Client: The target is a C39 family peptidase from Pseudomonadota.

Target sequence: WKARRDFNIVKQDLDFSCGAASVATLLNNFYGQTLTEEEVLEKLGKEQMRASFEDMRRIMPDLGFEAKGYALSFEQLAQLKIPVIVYLKYRKDDHFSVLRGIGGNTVLLADPSPGHVSMSRAQFLEVWQTREGNLAGKILAVVPK

Starting binder: DEEAEDQVRFLGPLLGVRLTLVKAARNPASGTIVLAADYGGDRYLFVLRKSDDPDELVLTDLEPLPKEEADRRYEAYVEEIRR

Co-folded model of the target and the binder:
């Protein structure tokens, strides 16, 4: 059952590699690439540090893509028609994951740590709405060049 | 306006539609962009505001409207950013 949970997901091998794994998962599954986590880490050039959205954005042209960061409400997030990378803030840890879709009150992630996971809207918002004084969460949108 | 066209290039795929930019207005001091773009008989309005993260914009509208209604709201946003 673990193999089914992790199907088509590039799993993170390191505590800091969730961004690289998320990029590889997105590009492989939605854009037909064959990237490994290691290949993405090499392009990021980060030694033992989590990549930021800015780091991910900067390497996208070398991979044949372009990226932009947006802050969105959940209602706006639910209107999107392509997967995006989301920034999640657990109590003391930053995390990146791939949003596959939203159906009703359920958020579907292709996550580099647990694999394919569903969350309720409430569970997702607790970690995705990271901006004090607003309801916005952060995404990185990626499109081909 | 190159920036407005660049935003439409991203917003179209995000919403699953082919958008054609119609008009845009900017407040250079605040960094706010108001733009209107068409798909079929509908006009999408986007308001992109500067955030505390300099590498991202806050997006406030993603829904299509009939053109007359969209134009009224566009003008209201343009007046707002000119203050």
């Amino acid at each position: 059952w673990k193999a089914r949970r992790d199907f088509n997901i590039v799993k993170q091998d390191l505590d800091f590699s969730c961004g690289a794994a998320s990029v590889a998962t997105l590009l492989n599954n939605f854009y037909g690439q064959t990237l490994t986590e290691e290949e993405v880490l090499e392009k990021l050039g980060k030694e033992q540090m989590r990549a930021s959205f800015e780091d991910m954005r900067r390497i996208m042209p070398d991979l044949g893509f372009e990226a932009k960061g947006y802050a969105l409400s959940f209602e706006q997030l639910a209107q999107l028609k392509i997967p995006v990378i989301v920034y999640l803030k657990y109590r003391k840890d930053d995390h990146f994951s791939v949003l596959r879709g939203i159906g009703g009150n359920t958020v579907l992630l292709a996550d580099p740590s647990p694999g394919h996971v569903s969350m309720s809207r409430a569970q997702f918002l607790e970690v995705w709405q990271t901006r004090e004084g607003n309801l916005a969460g952060k995404i990185l949108a990626v499109v081909p060049k | 306006d190159e920036e407005a066209e660049d935003q439409v290039r991203f917003l179209g795929p995000l919403l699953g539609v082919r958008l054609t930019l119609v008009k845009a207005a900017r407040n250079p001091a605040s960094g706010t962009i108001v733009l209107a773009a068409d798909y079929g008989g509908d006009r999408y309005l986007f308001v992109l505001r500067k955030s505390d993260d300099p590498d991202e914009l806050v997006l406030t509208d993603l829904e299509p409207l009939p053109k007359e209604e969209a134009d009224r709201r566009y003008e209201a946003y343009v007046e707002e950013i000119r203050r």

Consultant: Every structure and binding effect discussed here is a computed prediction, not a measurement.

Client: What does Arg9Lys + Leu14Glu do in the binder's first helix?

Consultant: Arg9 forms a salt bridge with target Glu66, while Leu14 rests against target Tyr70, Leu80, Ile82 and Ala141. This candidate ranks lower than the starting template. Lys9 preserves the bridge, but Glu14 loses Tyr70 and Leu80. A charge in that hydrophobic patch is the likelier culprit, though neither substitution is tested alone.

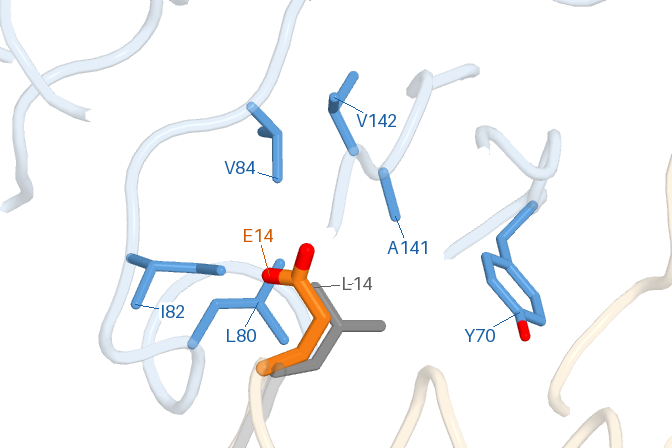
Leu14Glu near target Tyr70, Leu80, Ile82 and Ala141, with the old side chain gray, the new one orange and target residues blue. Here and below, any dashes link polar atoms that lie close in one sampled model; a bond that most other predictions lack is treated as absent in the text.

Client: And Leu57Ile, in the fourth strand?

Consultant: Leu57 makes a backbone hydrogen bond with target Ala71. The ranking is essentially unchanged, so the template stays. Ile57 adds a backbone bond to target Gly69 and touches Tyr70, but such strand pairing probably depends little on the side chain.

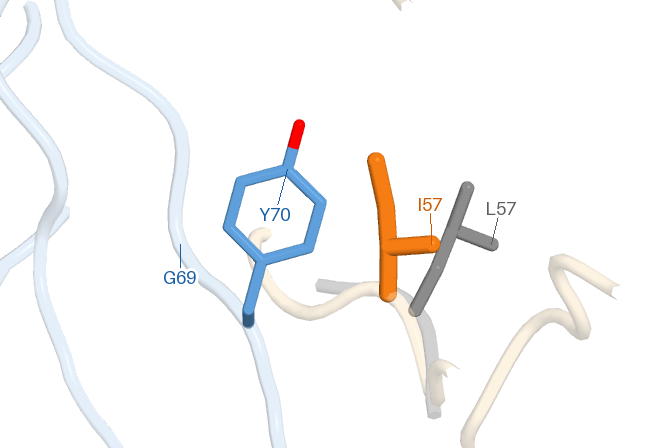
Leu57Ile beside target Gly69 and Tyr70.

Client: What about Asp55His?

Consultant: Asp55 sits in a loop against target Glu54, another negative charge. The candidate comes out ahead in the prediction and becomes the template. His55 keeps that contact, presumably without the repulsion.

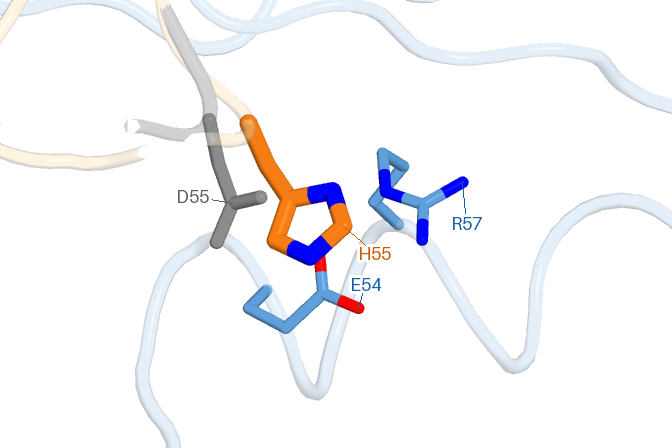
Asp55His with target Glu54 and Arg57.

Client: How does Val58Leu + Leu59Ile fare?

Consultant: Both are in the fourth strand. Val58 touches target Ala71; Leu59 hydrogen-bonds through its backbone to target Ala71 and Gln76 and leans on Leu72 and Gln76. The pair ranks level with the template and is dropped. Leu58 reaches target Asn134 and Ile59 trades Leu72 for Tyr70, while binder Leu11 and Leu48 lose Tyr70, so gains and losses may cancel.

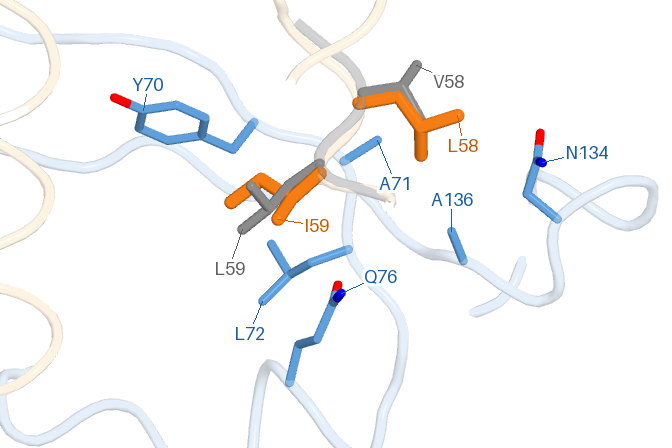
Val58Leu + Leu59Ile near target Tyr70, Ala71, Leu72, Gln76 and Asn134.

Client: Further along that strand, Leu62Met?

Consultant: Leu62 has a backbone hydrogen bond to target Gln79. The prediction hardly moves, and the template stands. Met62 lies against target Gln76 and Gln79 but gives up the bond, perhaps an even exchange.

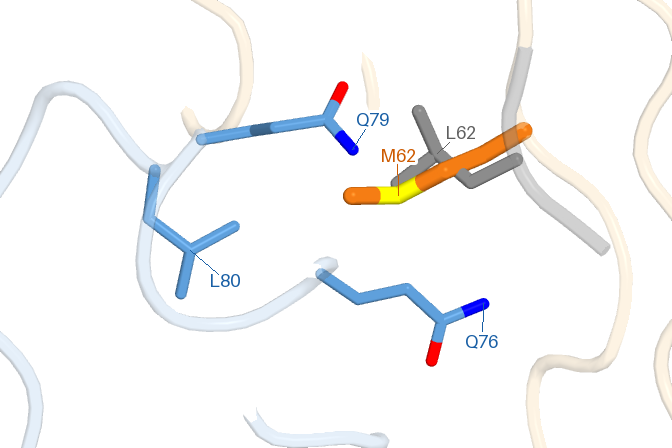
Leu62Met with target Gln76, Gln79 and Leu80.

Client: What if Leu59Ile + Leu62Met go in together?

Consultant: These leucines contact target Ala71, Leu72, Gln76 and Gln79 between them. The combination is predicted to bind more tightly, and both substitutions enter the template. Ile59 touches target Tyr70, and Met62 now lies along both glutamines while retaining the backbone bond to Gln79. Neither helped in its earlier setting, so the benefit may need both.

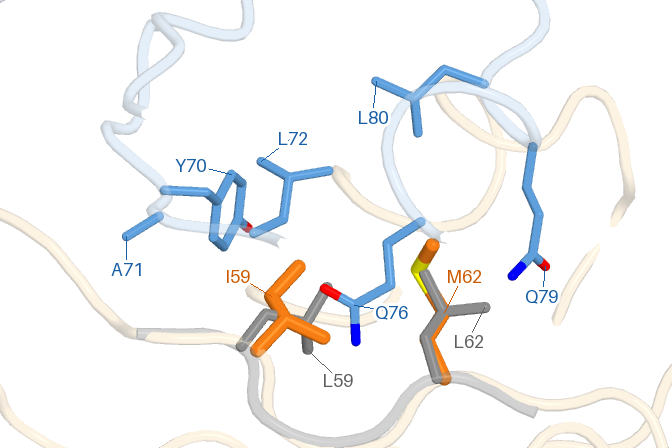
Leu59Ile + Leu62Met near target Tyr70, Leu72, Gln76 and Gln79.

Client: Between them lies Thr60. What about Thr60Leu?

Consultant: Thr60 only grazes target Gln76. This candidate ranks higher and takes over as the template. Leu60 is just as peripheral, so its own contacts don't explain the gain. Binder Phe10 and Leu11 regain target Tyr70, and His55 reaches target Arg57, suggesting a subtle resettling.

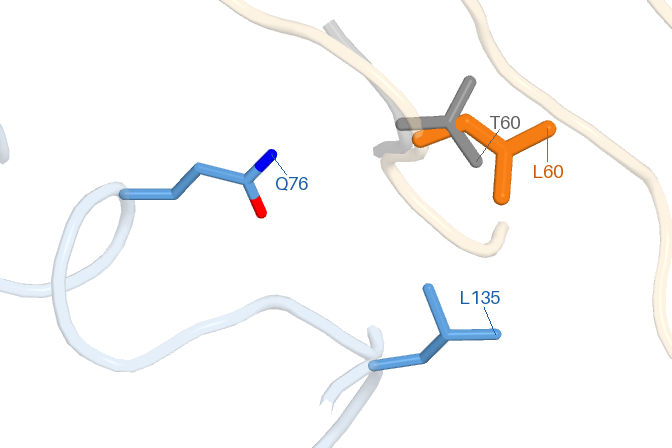
Thr60Leu with target Gln76 and Leu135.

Client: Back in the first helix, what does Leu15Glu do?

Consultant: Leu15 rests on target Gln79. The candidate falls far behind in the prediction. The binder shifts, placing Glu15 by target Phe30, Tyr31 and Gly32, and the helix loses polar links to target Lys68 and Tyr70. A charge here probably disrupts the hydrophobic packing that seats the helix.

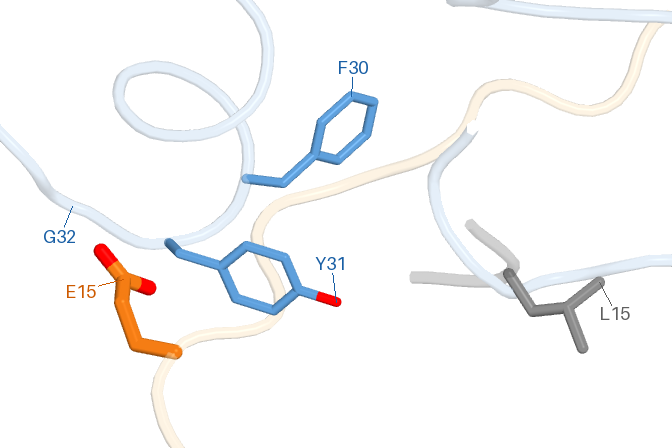
Leu15Glu near target Phe30, Tyr31 and Gly32, with the earlier binder superimposed.

Client: And Phe10Tyr + Glu56Trp?

Consultant: Phe10 nestles among target Glu66, Ala67, Lys68, Tyr70, Ala141 and Val143. Glu56, in the fourth strand, touches target Gly69 and Tyr70 and forms a salt bridge with Arg131. Predicted binding is weaker. Tyr10 hydrogen-bonds to the backbone of target Ala67 but loses Ala141, while Trp56 exchanges the bridge for contact with target Ala71 and Lys138. This candidate alone cannot assign the blame.

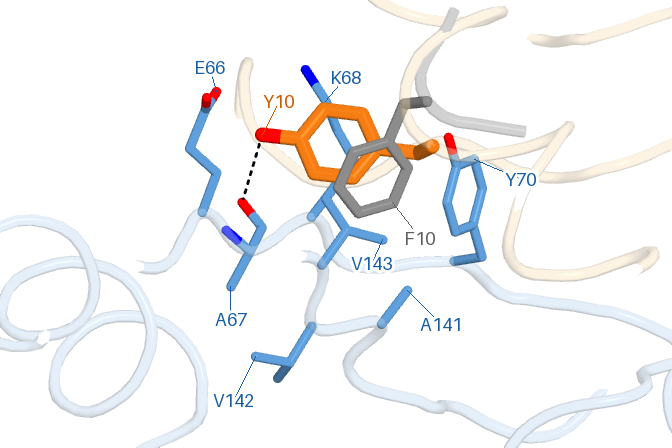
Phe10Tyr among target Glu66, Ala67, Lys68, Tyr70, Ala141 and Val143.

Client: How about Met62Gln?

Consultant: Met62 lies along target Gln76 and Gln79, with a backbone bond to the latter. The substitution ranks lower. Gln62 still touches Gln76 and hydrogen-bonds to Gln79, but no longer packs against it, which suggests a nonpolar side chain serves better.

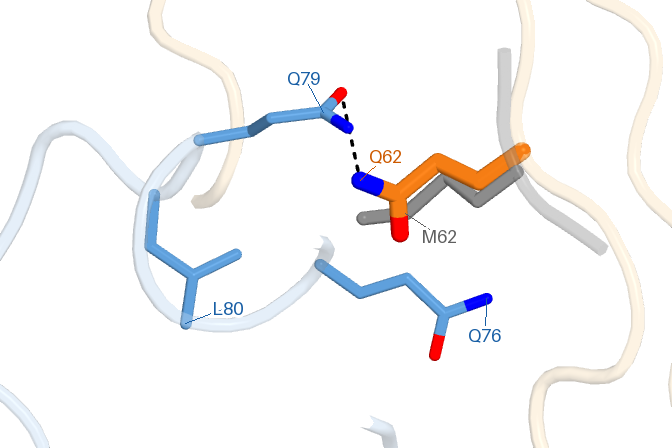
Met62Gln beside target Gln76, Gln79 and Leu80.

Client: In the third strand, Tyr44Phe?

Consultant: Tyr44 just brushes target Gln79. The candidate ties with the template, which stays. Phe44 is equally marginal, so the hydroxyl seems dispensable.

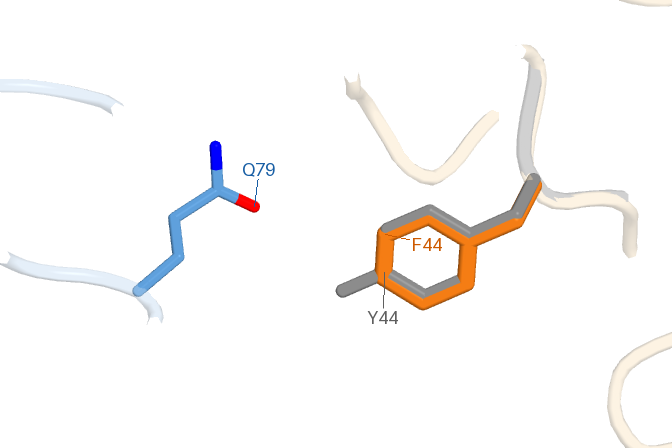
Tyr44Phe near target Gln79.

Client: What happens with Leu57Pro?

Consultant: In this template, Leu57 pairs through its backbone with target Gly69 and Ala71 and touches Tyr70. There is no real change in rank, and Leu57 remains. Proline, lacking an amide hydrogen, loses the Gly69 bond but holds the rest. New salt bridges, from binder Arg49 to target Glu132 and binder Glu56 to target Lys138, may compensate.

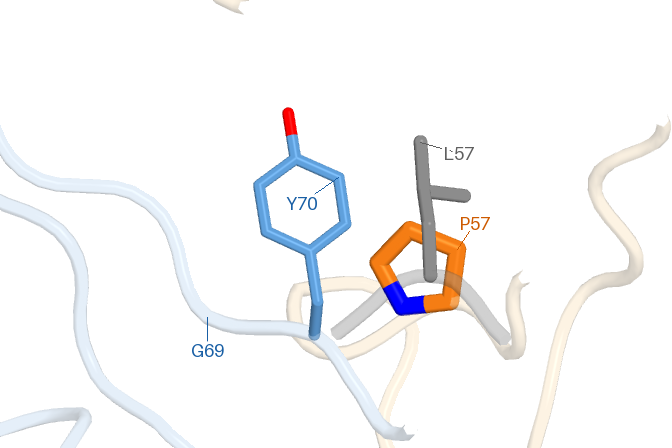
Leu57Pro beside target Gly69 and Tyr70.

Client: And Arg9Ile + Leu14Val?

Consultant: Arg9 pairs with target Glu66; Leu14 touches target Ile82 and Ala141 and makes a backbone bond with Lys81. They come out even with the template and are not kept. Ile9 has no lasting contact, so the salt bridge looks expendable. Val14 keeps the backbone bond and sits on target Leu80 and Ile82, apparently hydrophobic enough for the patch.

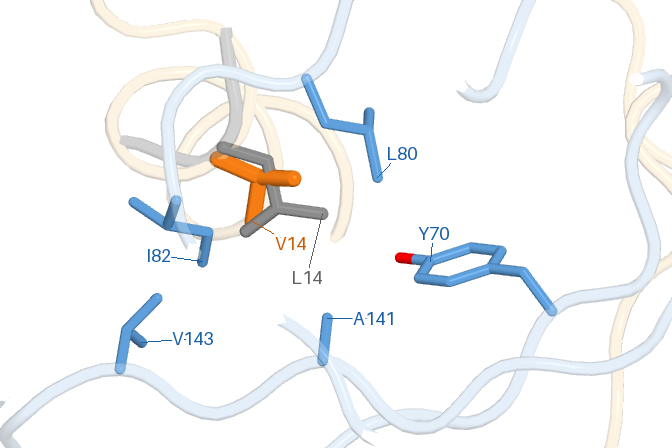
Leu14Val near target Tyr70, Leu80, Ile82 and Ala141.

Client: What of Leu14Ile + Arg49Gln?

Consultant: Leu14 occupies that same patch, while Arg49, in the third strand, has no stable target partner. The ranking holds steady, as does the template. Ile14 covers target Leu80, Ile82 and Ala141, and Gln49 finds no partner either. Position 14 seems to care more about hydrophobicity than exact shape.

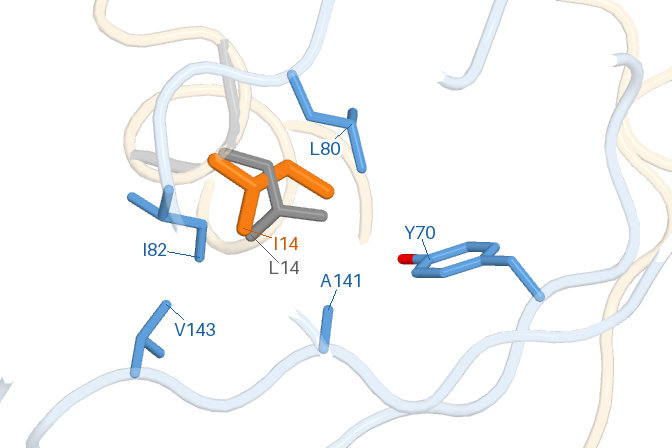
Leu14Ile near target Leu80, Ile82, Ala141 and Val143.

Client: What does Glu56Trp do alone?

Consultant: Glu56 contacts target Gly69, Tyr70 and Arg131. Predicted binding is about the same, so Glu56 stays. Trp56 spreads over target Tyr70, Ala71 and Lys138, perhaps making up for the lost salt bridge. That points to Phe10Tyr as the earlier pair's problem, possibly because its hydroxyl suits a partly nonpolar site poorly.

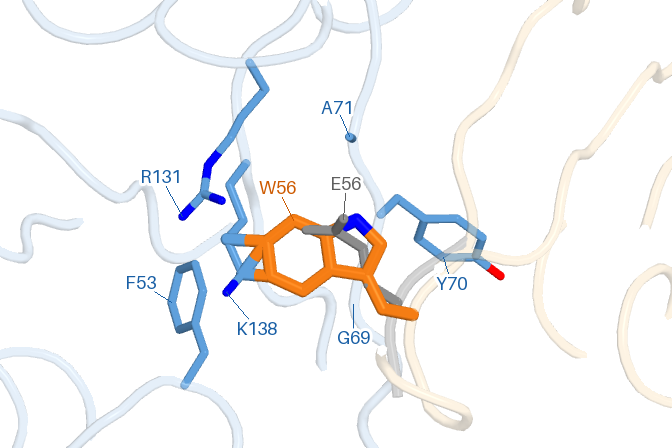
Glu56Trp with target Gly69, Tyr70, Ala71, Arg131 and Lys138.

Client: And Leu15Val?

Consultant: Leu15 leans on target Gln79. This one comes out behind in the prediction. Val15 only skims target Lys81, and binder Met62 loses its backbone bond to Gln79. Hydrophobicity alone seems insufficient; leucine's reach probably matters too.

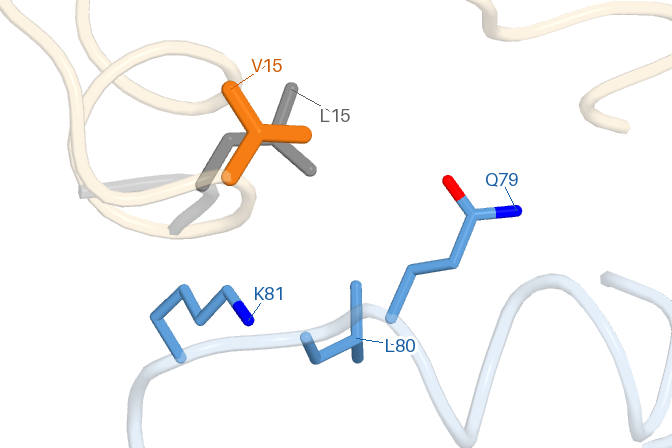
Leu15Val near target Gln79, Leu80 and Lys81.

Client: How does Leu15Trp + Leu57Met turn out?

Consultant: Leu15 meets target Gln79, and Leu57 runs alongside target Gly69, Tyr70 and Ala71. The candidate ranks far lower. The binder moves, Trp15 scarcely reaches target Gln79 and Lys81, and Met62 lets go of Gln79. Met57 keeps leucine's contacts, and that position has been tolerant, so tryptophan's bulk is the likelier cause.

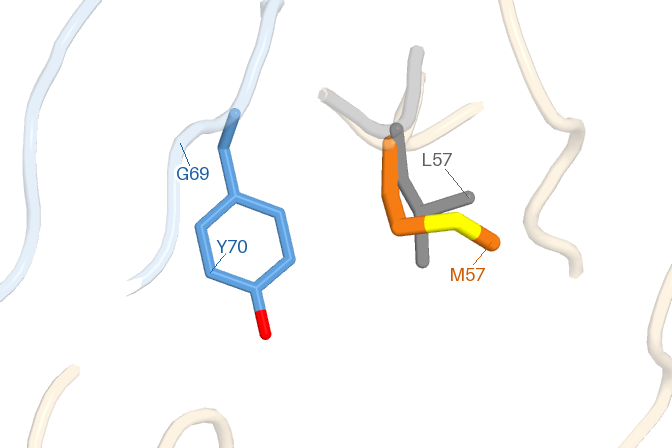
Leu57Met beside target Gly69 and Tyr70.

Client: What about Ser51Thr?

Consultant: Ser51, in a loop, makes glancing contact with target Arg131. The prediction barely separates candidate and template, so Ser51 remains. Thr51 has no persistent contact, as fits a position at the rim.

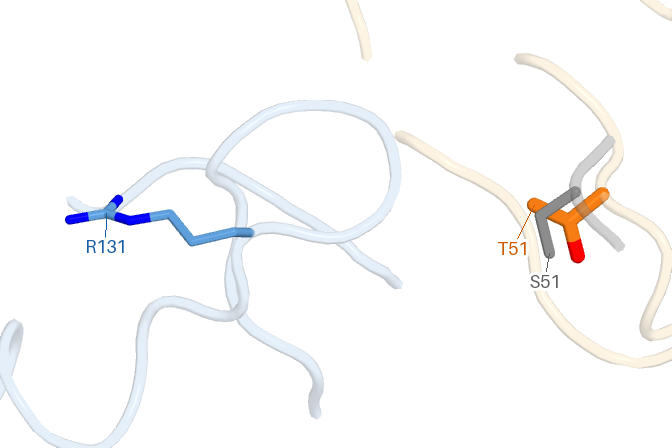
Ser51Thr near target Arg131.

Client: And Val58Ile?

Consultant: Val58 lightly touches target Ala71 and Arg131. It too ranks alongside the template and is not adopted. Ile58 merely brushes Ala71, so the extra carbon seems to find little to do.

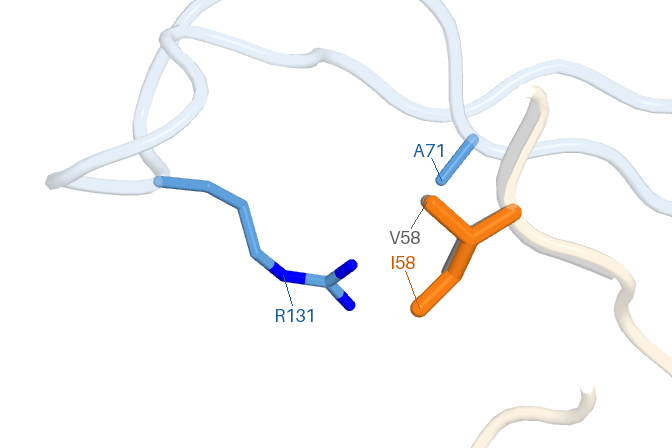
Val58Ile near target Ala71 and Arg131.

Client: Which design is best overall?

Consultant: The template carrying Asp55His + Leu59Ile + Thr60Leu + Leu62Met. It ranks far higher than the start, with a confidently predicted interface.

Final binder: DEEAEDQVRFLGPLLGVRLTLVKAARNPASGTIVLAADYGGDRYLFVLRKSDDPHELVILDMEPLPKEEADRRYEAYVEEIRR

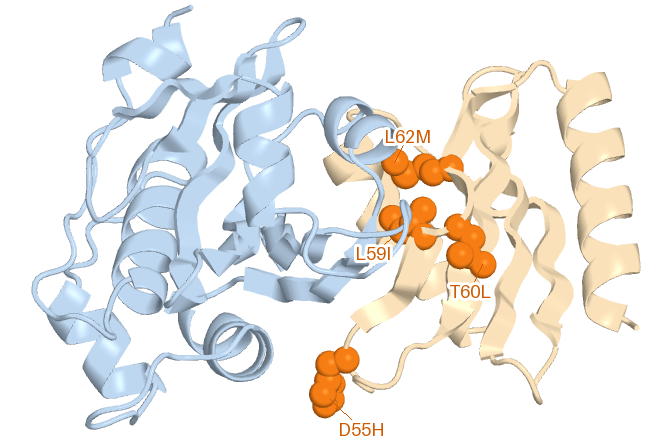
The whole final complex, with the target pale blue, the binder pale orange and side chains that differ from the start as orange spheres.

Client: So what does this target want from a binder?

Consultant: The predictions favor a hydrophobic helix face beside a strand whose backbone, at binder positions 57 and 59, pairs with target Gly69 and Ala71. On the helix, they favor phenylalanine at 10, over target Tyr70, Ala141 and Val143; leucine, isoleucine or valine at 14, against target Ile82; and leucine at 15, by target Gln79. On the strand, they favor Ile59 together with Met62, around target Gln76 and Gln79, plus Leu60 for reasons that remain unclear. Near target Glu54, histidine at 55 is preferred to aspartate.

Binder positions 9, 44, 49, 51 and 56 to 58 appear tolerant of at least some change. The predictions argue against glutamate or valine at 15 and glutamine at 62. Less firmly, since each came with another substitution, they disfavor tyrosine at 10, glutamate at 14 and tryptophan at 15.